Side-chain changes in a minibinder against a Knr4/Smi1-like protein

The target, a Knr4/Smi1-like domain-containing protein from Pseudomonadota: MHTIKHILEKFSNDPRIDVFPSDSPLPILPNCLSYPPDLAEFYKLCGGAQLFSPKNESISFTILPPQQIKQSNTEIVCTPCDDDISSSWYLICKTYNNDYISIDLSIERSGRCYDSNFEIHGVAGSCPIIALSFKELLMSIYTSDGDDIFWRNRNYGDAYD

The starting design, a 63-residue minibinder: RFDMPPEELRGLAERANERGLRFLIRKFDLVIASAREKGDEEKLREAIEARDLFIRLYEERRR

Structure prediction before any mutation:
């Protein structure tokens, strides 16, 4: 088990990673949602990170700065979907191909991360859970070394199950 | 953003339930609007064809 501080030490010591300064607060959430403690601690200590470089044909990831964290459906579908479970999903990471990973901010599913690639986002049965916490997301990206899509062989099931 | 191969996209839509097809229709309305604004005729044609498939499958799910 890694603490957020240990993860950020790893990031800061890795020349393939650019850790952004902490200069903006996390957005205010609706009353029924909350930030998981590991996510909240991360954003107290930094403002996101670029893991690996798209210029080297690595599979790179941007852990989003707070200004880009917003409800996933407003960006991907351009409308709220208040009666769908994706209504609690917020953008957390942008992938090398300009698609997104979402994180669940509901109490019930707190911290689950989903593949929110444009075509599959919101499509029940085809929308995988790719990490069970923000901390796991960070470490999964880091250990991938930019070499692959780390969730390709992962089986946490579908976001809608 | 939208770069899934046509056969893969068809498979996704054919497995989708009614709710998933509504998401696909909504998203491809956005693709069509963007392609029209940019004058990208090939993308526009591809997006319209995909959206028409999603609508047909959606109507089949409702029967």

The site on the target combined a nonpolar stretch around V77, C78 and C81, the acidic D84, and a loop from F118 to S126, with N97 and Y160 at the margins. The binder met it with its N-terminal loop and first two helices. Binder residues are numbered 63 or lower throughout, and every higher number belongs to the target. Nothing was measured here: the structures were computed, and all statements about binding were inferred from them.

The first step, R15Q/R19L, scored below the starting design, which was kept. Binder R19, on the second helix, had formed a salt bridge with target D84, whereas leucine only grazed that area. Q15, on the first helix, gained a hydrogen bond to S126, and R22 paired with D83, but L12 lost its packing on E119 and I120. Removing the charge opposite D84 was a plausible cost, though the two substitutions were not separated.

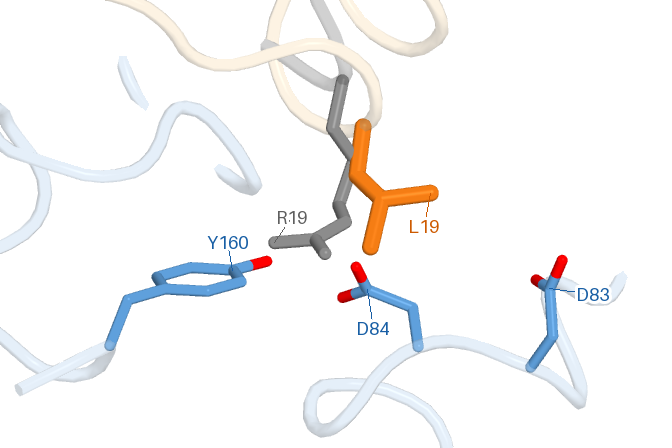
R19L near target D83, D84 and Y160, with the old side chain gray, the new one orange and target residues blue. These views use one predicted model apiece and draw its polar contacts as dashes; only those that persist from model to model count as bonds in the text.

Step 2, F2N/K27W, scored far below the start, and no reliable complex emerged. F2, in the N-terminal loop, had rested on target F118 and E119. K27, on the second helix, had hydrogen-bonded to the backbone of F118, E119 and H121. A lysine ammonium group can serve several carbonyl oxygens at once, which an indole cannot.

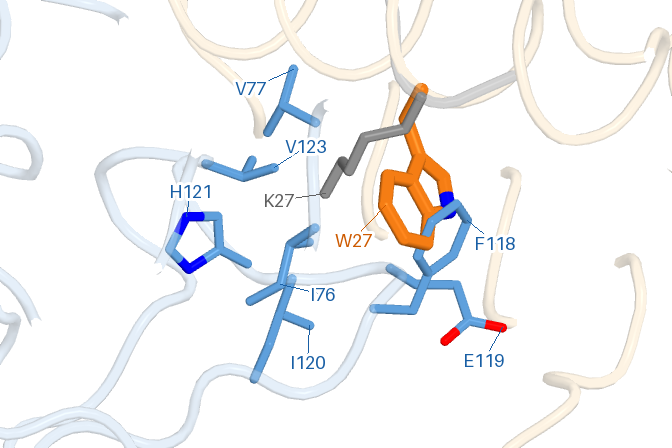
K27W, superposed on the earlier pose, beside target V77 and F118 to H121.

R19P/L24T came next and was predicted to weaken binding greatly, leaving the binder's placement uncertain. Proline could not replace the salt bridge to target D84 and may have distorted the second helix. Threonine offered less nonpolar surface than L24, which had lain against target V123.

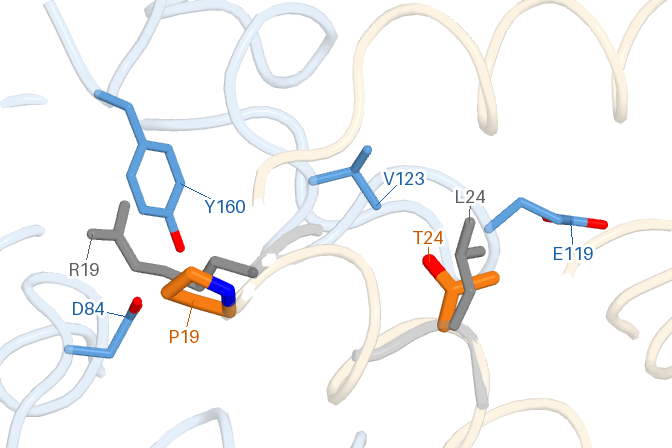
R19P and L24T on the earlier pose, with target D84, E119, V123 and Y160.

With F2Y/K27Y, the design again scored far below the start and had no dependable pose. Position 2 stayed aromatic this time, so suspicion fell on position 27, where a rigid, neutral ring was an unlikely match for the backbone oxygens of the target loop.

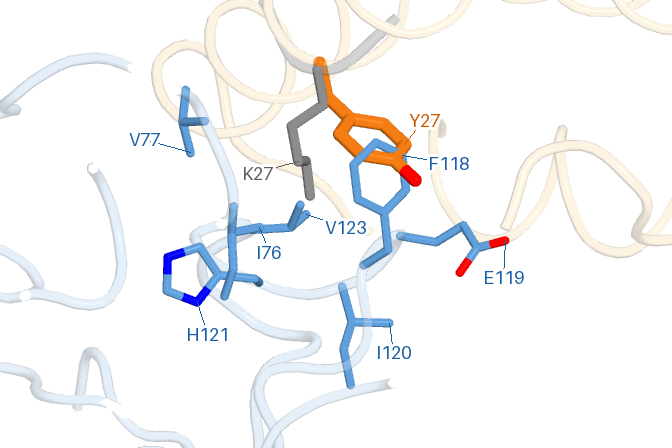
K27Y overlaid on the earlier pose, near target V77 and F118 to H121.

In step 5, F2L/K38A scored above the start and became the best design so far. Leucine only brushed target E119, where phenylalanine had packed on both F118 and E119. Position 38, farther along the second helix, made no lasting contact with the target in either form. The contacts did not explain the gain, but the ring at position 2 was evidently dispensable.

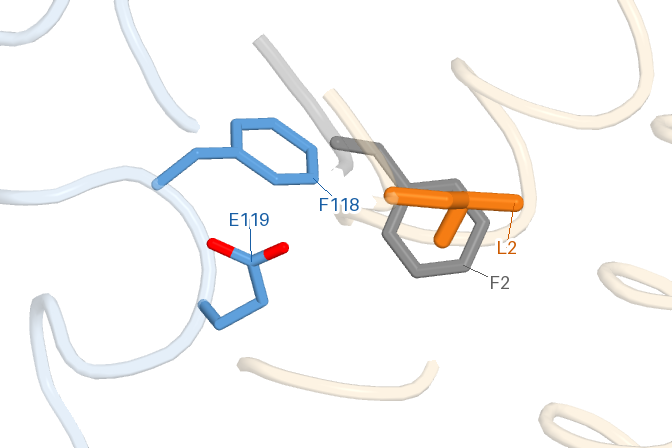
F2L beside target F118 and E119.

L24K, made alone on that new design, was predicted to weaken binding sharply, and the complex could no longer be modelled with confidence. The leucine had covered target V123. Lysine presumably put a charge where it would be costly to bury, and together with the earlier threonine it suggested that this position needed a hydrophobic side chain.

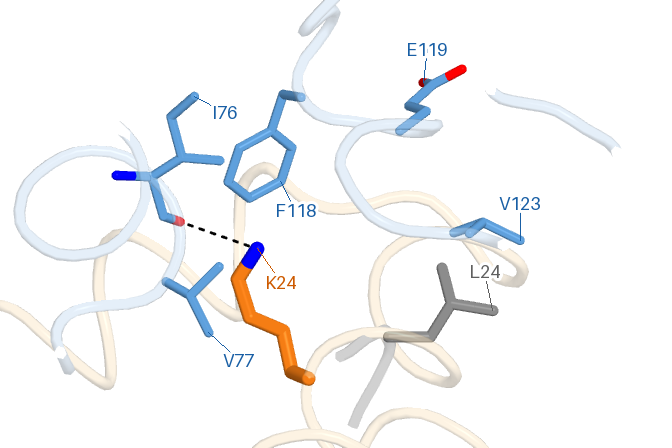
L24K with target I76, V77, F118, E119 and V123.

Step 7, R1A/K27R, scored far below the best design so far, with no trustworthy pose. Binder R1 had packed on target F118, while K27 lay against V77 and F118 and bonded to the loop backbone. Arginine preserved the charge at 27, so its broad, flat guanidinium may have fitted poorly where the compact ammonium had sat. Shortening R1 could also have contributed.

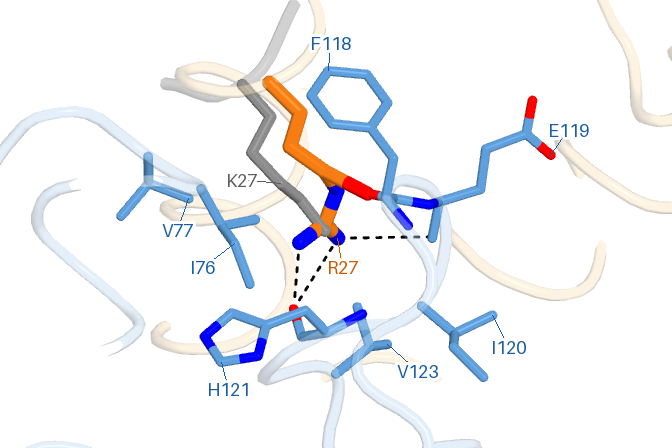
K27R among target I76, V77, F118 to H121 and V123.

N17D/G20S was predicted to strengthen binding, and both substitutions were carried forward. Position 17, in the loop between the helices, barely reached target A124 before or after. G20, early in the second helix, had only skimmed G122 and V123, but serine packed on V123 and hydrogen-bonded to the A124 backbone. L2 also settled onto F118 and E119, and L12 exchanged E119 for S126. A small hydroxyl side chain filling a gap was an attractive explanation, although the aspartate's share remained unknown.

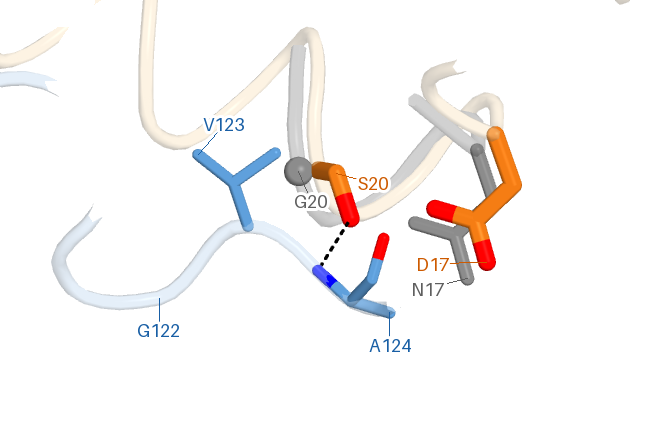
G20S and N17D next to target G122, V123 and A124.

The ninth step, F23Q/K27Q, scored far below this updated design and gave no credible complex. Binder F23 had sat in the middle of the interface, spanning target V77, C81, D84, H121 and G122. Glutamines took away both that broad nonpolar face and the charge of K27, and either loss might have been enough.

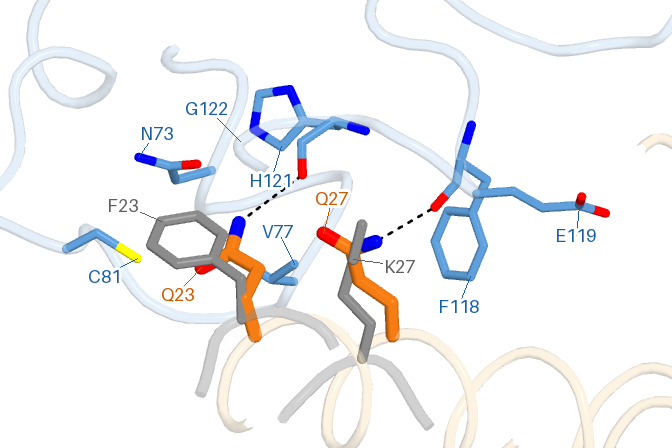
F23Q and K27Q with target N73, V77, C81, F118, E119, H121 and G122.

For R15Q/R26F, the prediction was much weaker binding. R26, on the second helix, had packed on target V77, and phenylalanine extended that contact to C81, while position 15 lost its faint touch on S126. R19 and R22 gained polar partners, but D3, L9 and L12 lost contacts with N97, E119 and I120, respectively. Both substitutions removed positive charge near an acidic site, which may have outweighed the added packing.

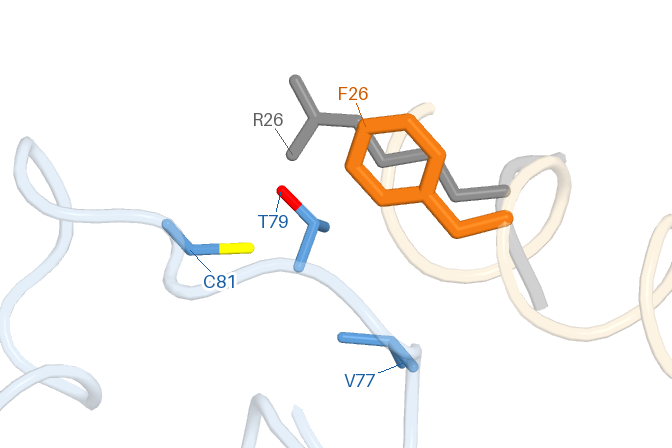
R26F against target V77, T79 and C81.

Step 11 changed a single residue, R19Y, and scored far below the best design so far, with the pose left unresolved. By then the arginine packed on target D84 and Y160, formed the salt bridge with D84 and hydrogen-bonded to the G122 backbone. Tyrosine could offer packing and a hydroxyl but no charge. As with leucine and proline, the result pointed to a need for a long, positive hydrogen-bond donor.

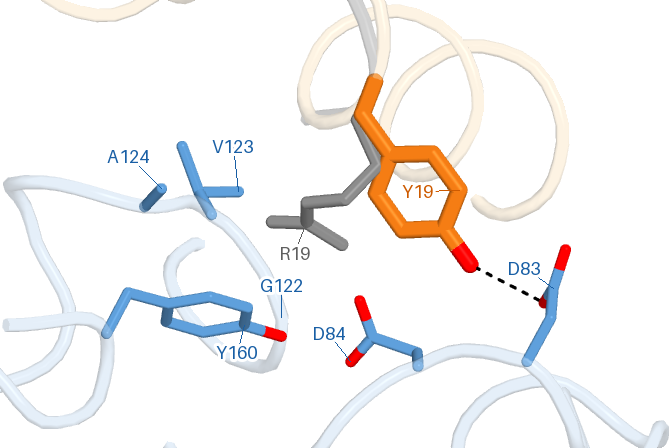
R19Y near target D83, D84, G122 to A124 and Y160.

R1K/M4Y, both in the N-terminal loop, was predicted to weaken binding substantially. Lysine, like the arginine before it, only grazed the target around N97. Y4 packed on E119 and I120 but lacked the backbone hydrogen bond that M4 had made to E119. D3 and R19 gained hydrogen bonds, while L2 left F118 and L12 left S126. The bulkier residue may have shifted the loop, though the contacts hardly accounted for so large a drop.

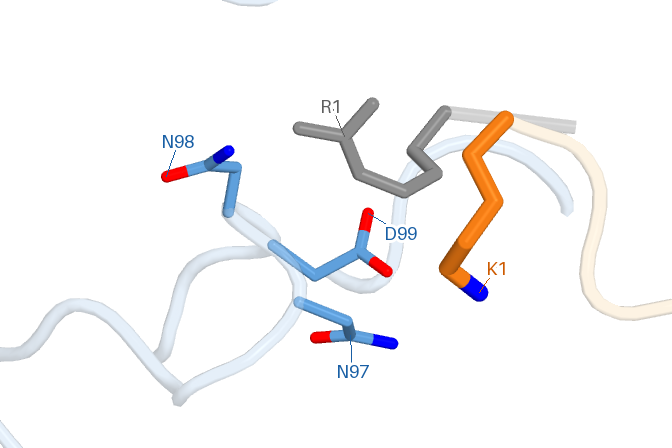
R1K beside target N97, N98 and D99.

In step 13, L12N/R19W scored far below the best design so far, and no convincing arrangement was found. L12, on the first helix, had covered target I120, V123 and S126, a largely nonpolar surface ill suited to asparagine. Tryptophan, meanwhile, left D84 without its arginine partner. The cost of L12N itself could not be distinguished.

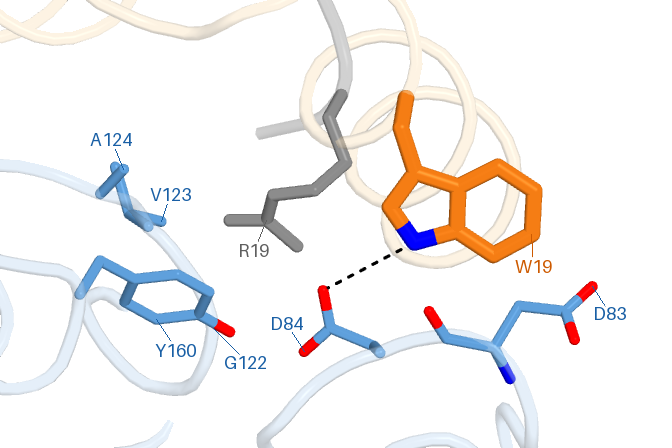
R19W with target D83, D84, G122 to A124 and Y160.

R15I/R19Y likewise scored far below and yielded no reliable pose. R15 had only brushed target S126, and R19Y had already produced this outcome alone. Isoleucine did not rescue the tyrosine, and little more could be learned about position 15.

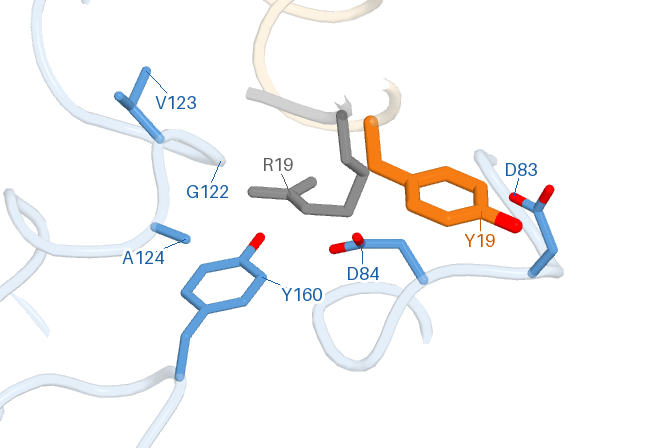
R19Y, from the R15I/R19Y variant, beside target D83, D84, G122 to A124 and Y160.

Step 15, F23V/R26F, was predicted to weaken binding markedly. Valine retained contact with target V77 but lost C81, D84, H121 and G122. F26 packed on V77 just as the arginine had, and R19 added a hydrogen bond to Y160. Being hydrophobic seemed insufficient at position 23 without the reach of the ring, although R26F had also appeared in an earlier low-scoring pair.

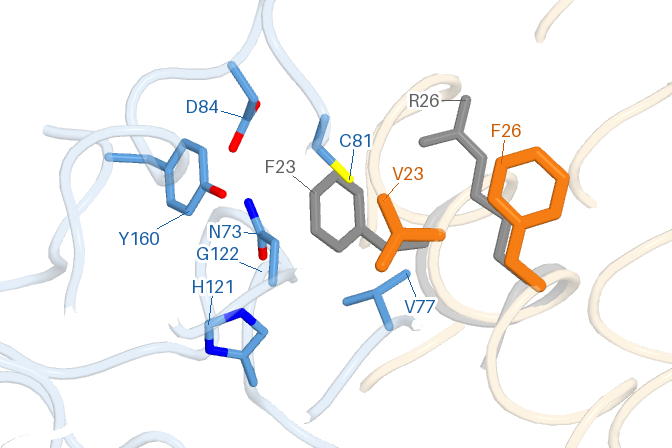
F23V and R26F with target N73, V77, C81, D84, H121, G122 and Y160.

The R1I/L9Q variant scored well below the best design so far, by a large margin. I1 made a backbone hydrogen bond to target N97 and found new packing on I149 and W151. However, Q9, on the first helix, gave up leucine's contact with E119, L2 came off F118 and E119, and D3 lost its bond to N97. The new contacts at the tip apparently did not make up for a looser hold on the target loop.

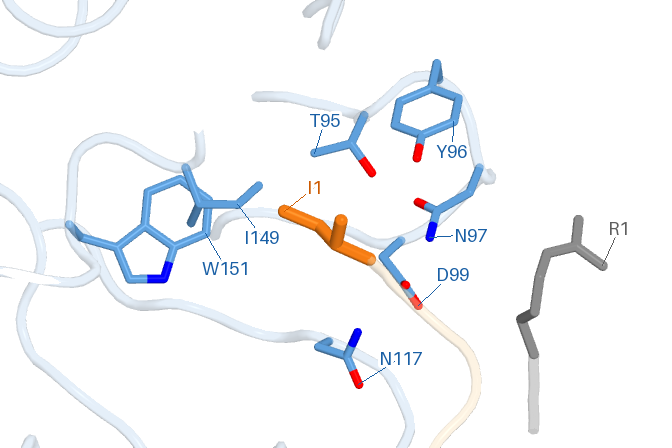
R1I near target N97, D99, I149 and W151, with the old binder superposed on the new pose.

In step 17, F28R alone was predicted to strengthen binding and became the best design so far. The phenylalanine, on the second helix, had packed on target F118, whereas arginine formed a salt bridge with the neighboring E119. L12 and K27 gained packing on E119, and R26 hydrogen-bonded to the V77 backbone, although L2 lost its packing and D3 its bond to N97. Giving this glutamate a charged partner appeared to be worth more than the aromatic contact.

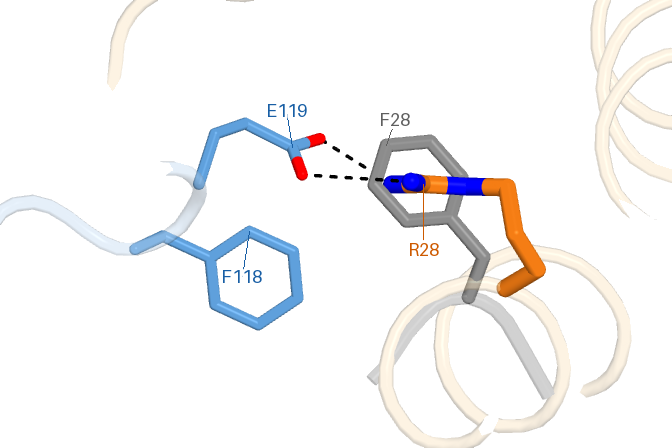
F28R beside target F118 and E119.

D17S/F23H scored far below the design carrying R28. Serine lost the marginal contact between position 17 and target A124. Histidine only skimmed V77, C81 and G122 where phenylalanine had packed broadly; K27 also lost its packing on E119, while L30 gained F118. A smaller, more polar ring probably covered this patch poorly, in keeping with the glutamine and valine variants, though D17S may have contributed.

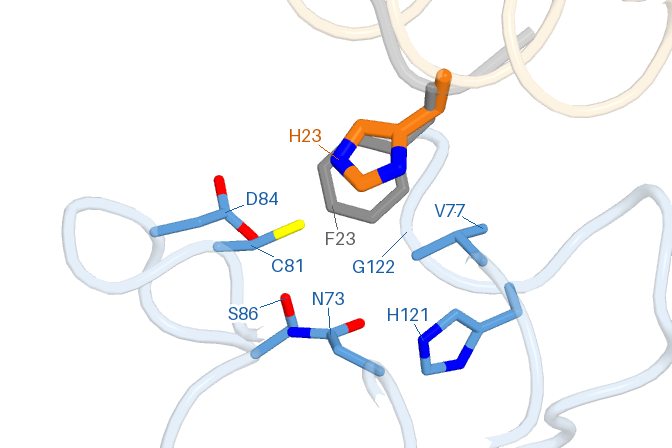
F23H among target N73, V77, C81, D84, S86, H121 and G122.

S20R, a single substitution, was predicted to weaken binding greatly. Arginine gave up the serine's hydrogen bond to the target A124 backbone, but formed a salt bridge with D84, bonded to the G122 backbone and packed on V123, A124 and Y160. Despite this, and small gains at R15 and R26, L9 lost E119 and L12 lost both E119 and V123. The long side chain may have crowded partners that R19 already served and pushed the first helix away. The serine stayed.

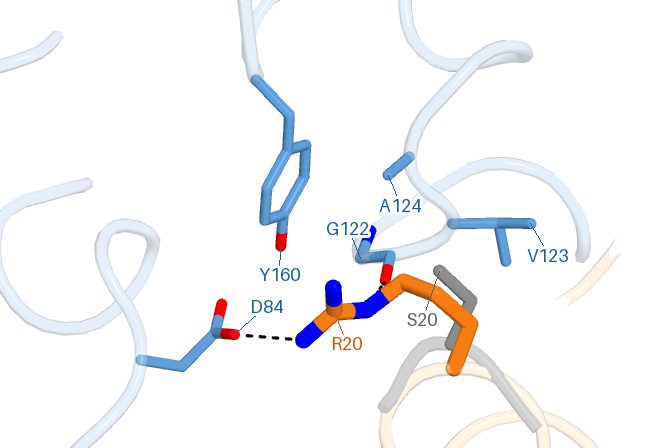
S20R with target D84, G122, V123, A124 and Y160.

The best design overall came from step 17 and carried F2L/N17D/G20S/F28R/K38A. It scored far above the start, and its interface was predicted with confidence.

Its sequence: RLDMPPEELRGLAERADERSLRFLIRKRDLVIASAREAGDEEKLREAIEARDLFIRLYEERRR

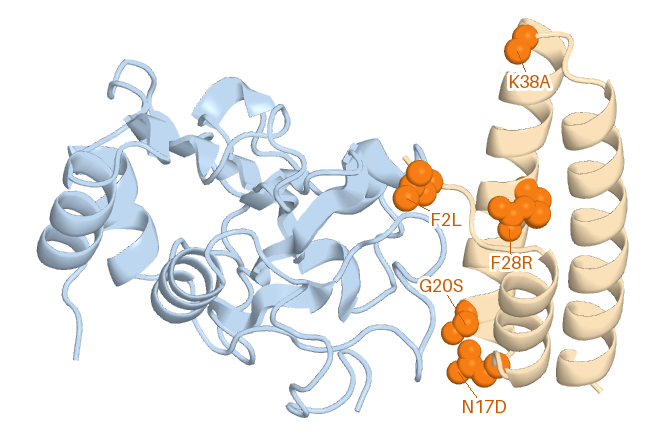
The final complex, with the target pale blue, the binder pale orange and side chains that differ from the start as orange spheres.

Against this target, the predictions favored a second helix that paired nonpolar packing with precisely placed positive charges. Binder position 19 wanted arginine for target D84 and the G122 backbone, position 28 arginine for E119, and position 24 a hydrophobic residue such as leucine over V123. Single substitutions supported each of these, as well as a small residue at 20, where serine could bond to the A124 backbone. Paired substitutions argued, less directly, for phenylalanine at 23 across V77, C81 and G122, lysine at 27 against the backbone of F118, E119 and H121, and arginine at 26. Around this center, M4, L9 and L12 packed on E119, with L12 also on V123, while the untested L30 and V31 covered V77, C78 and F118.

The predictions disfavored neutral residues at 19, a charge at 24, a long side chain at 20, smaller or more polar residues at 23, and every replacement tried for K27, even arginine. They also warned against pursuing extra local contacts at the expense of the first helix's hold on the target loop from F118 to V123.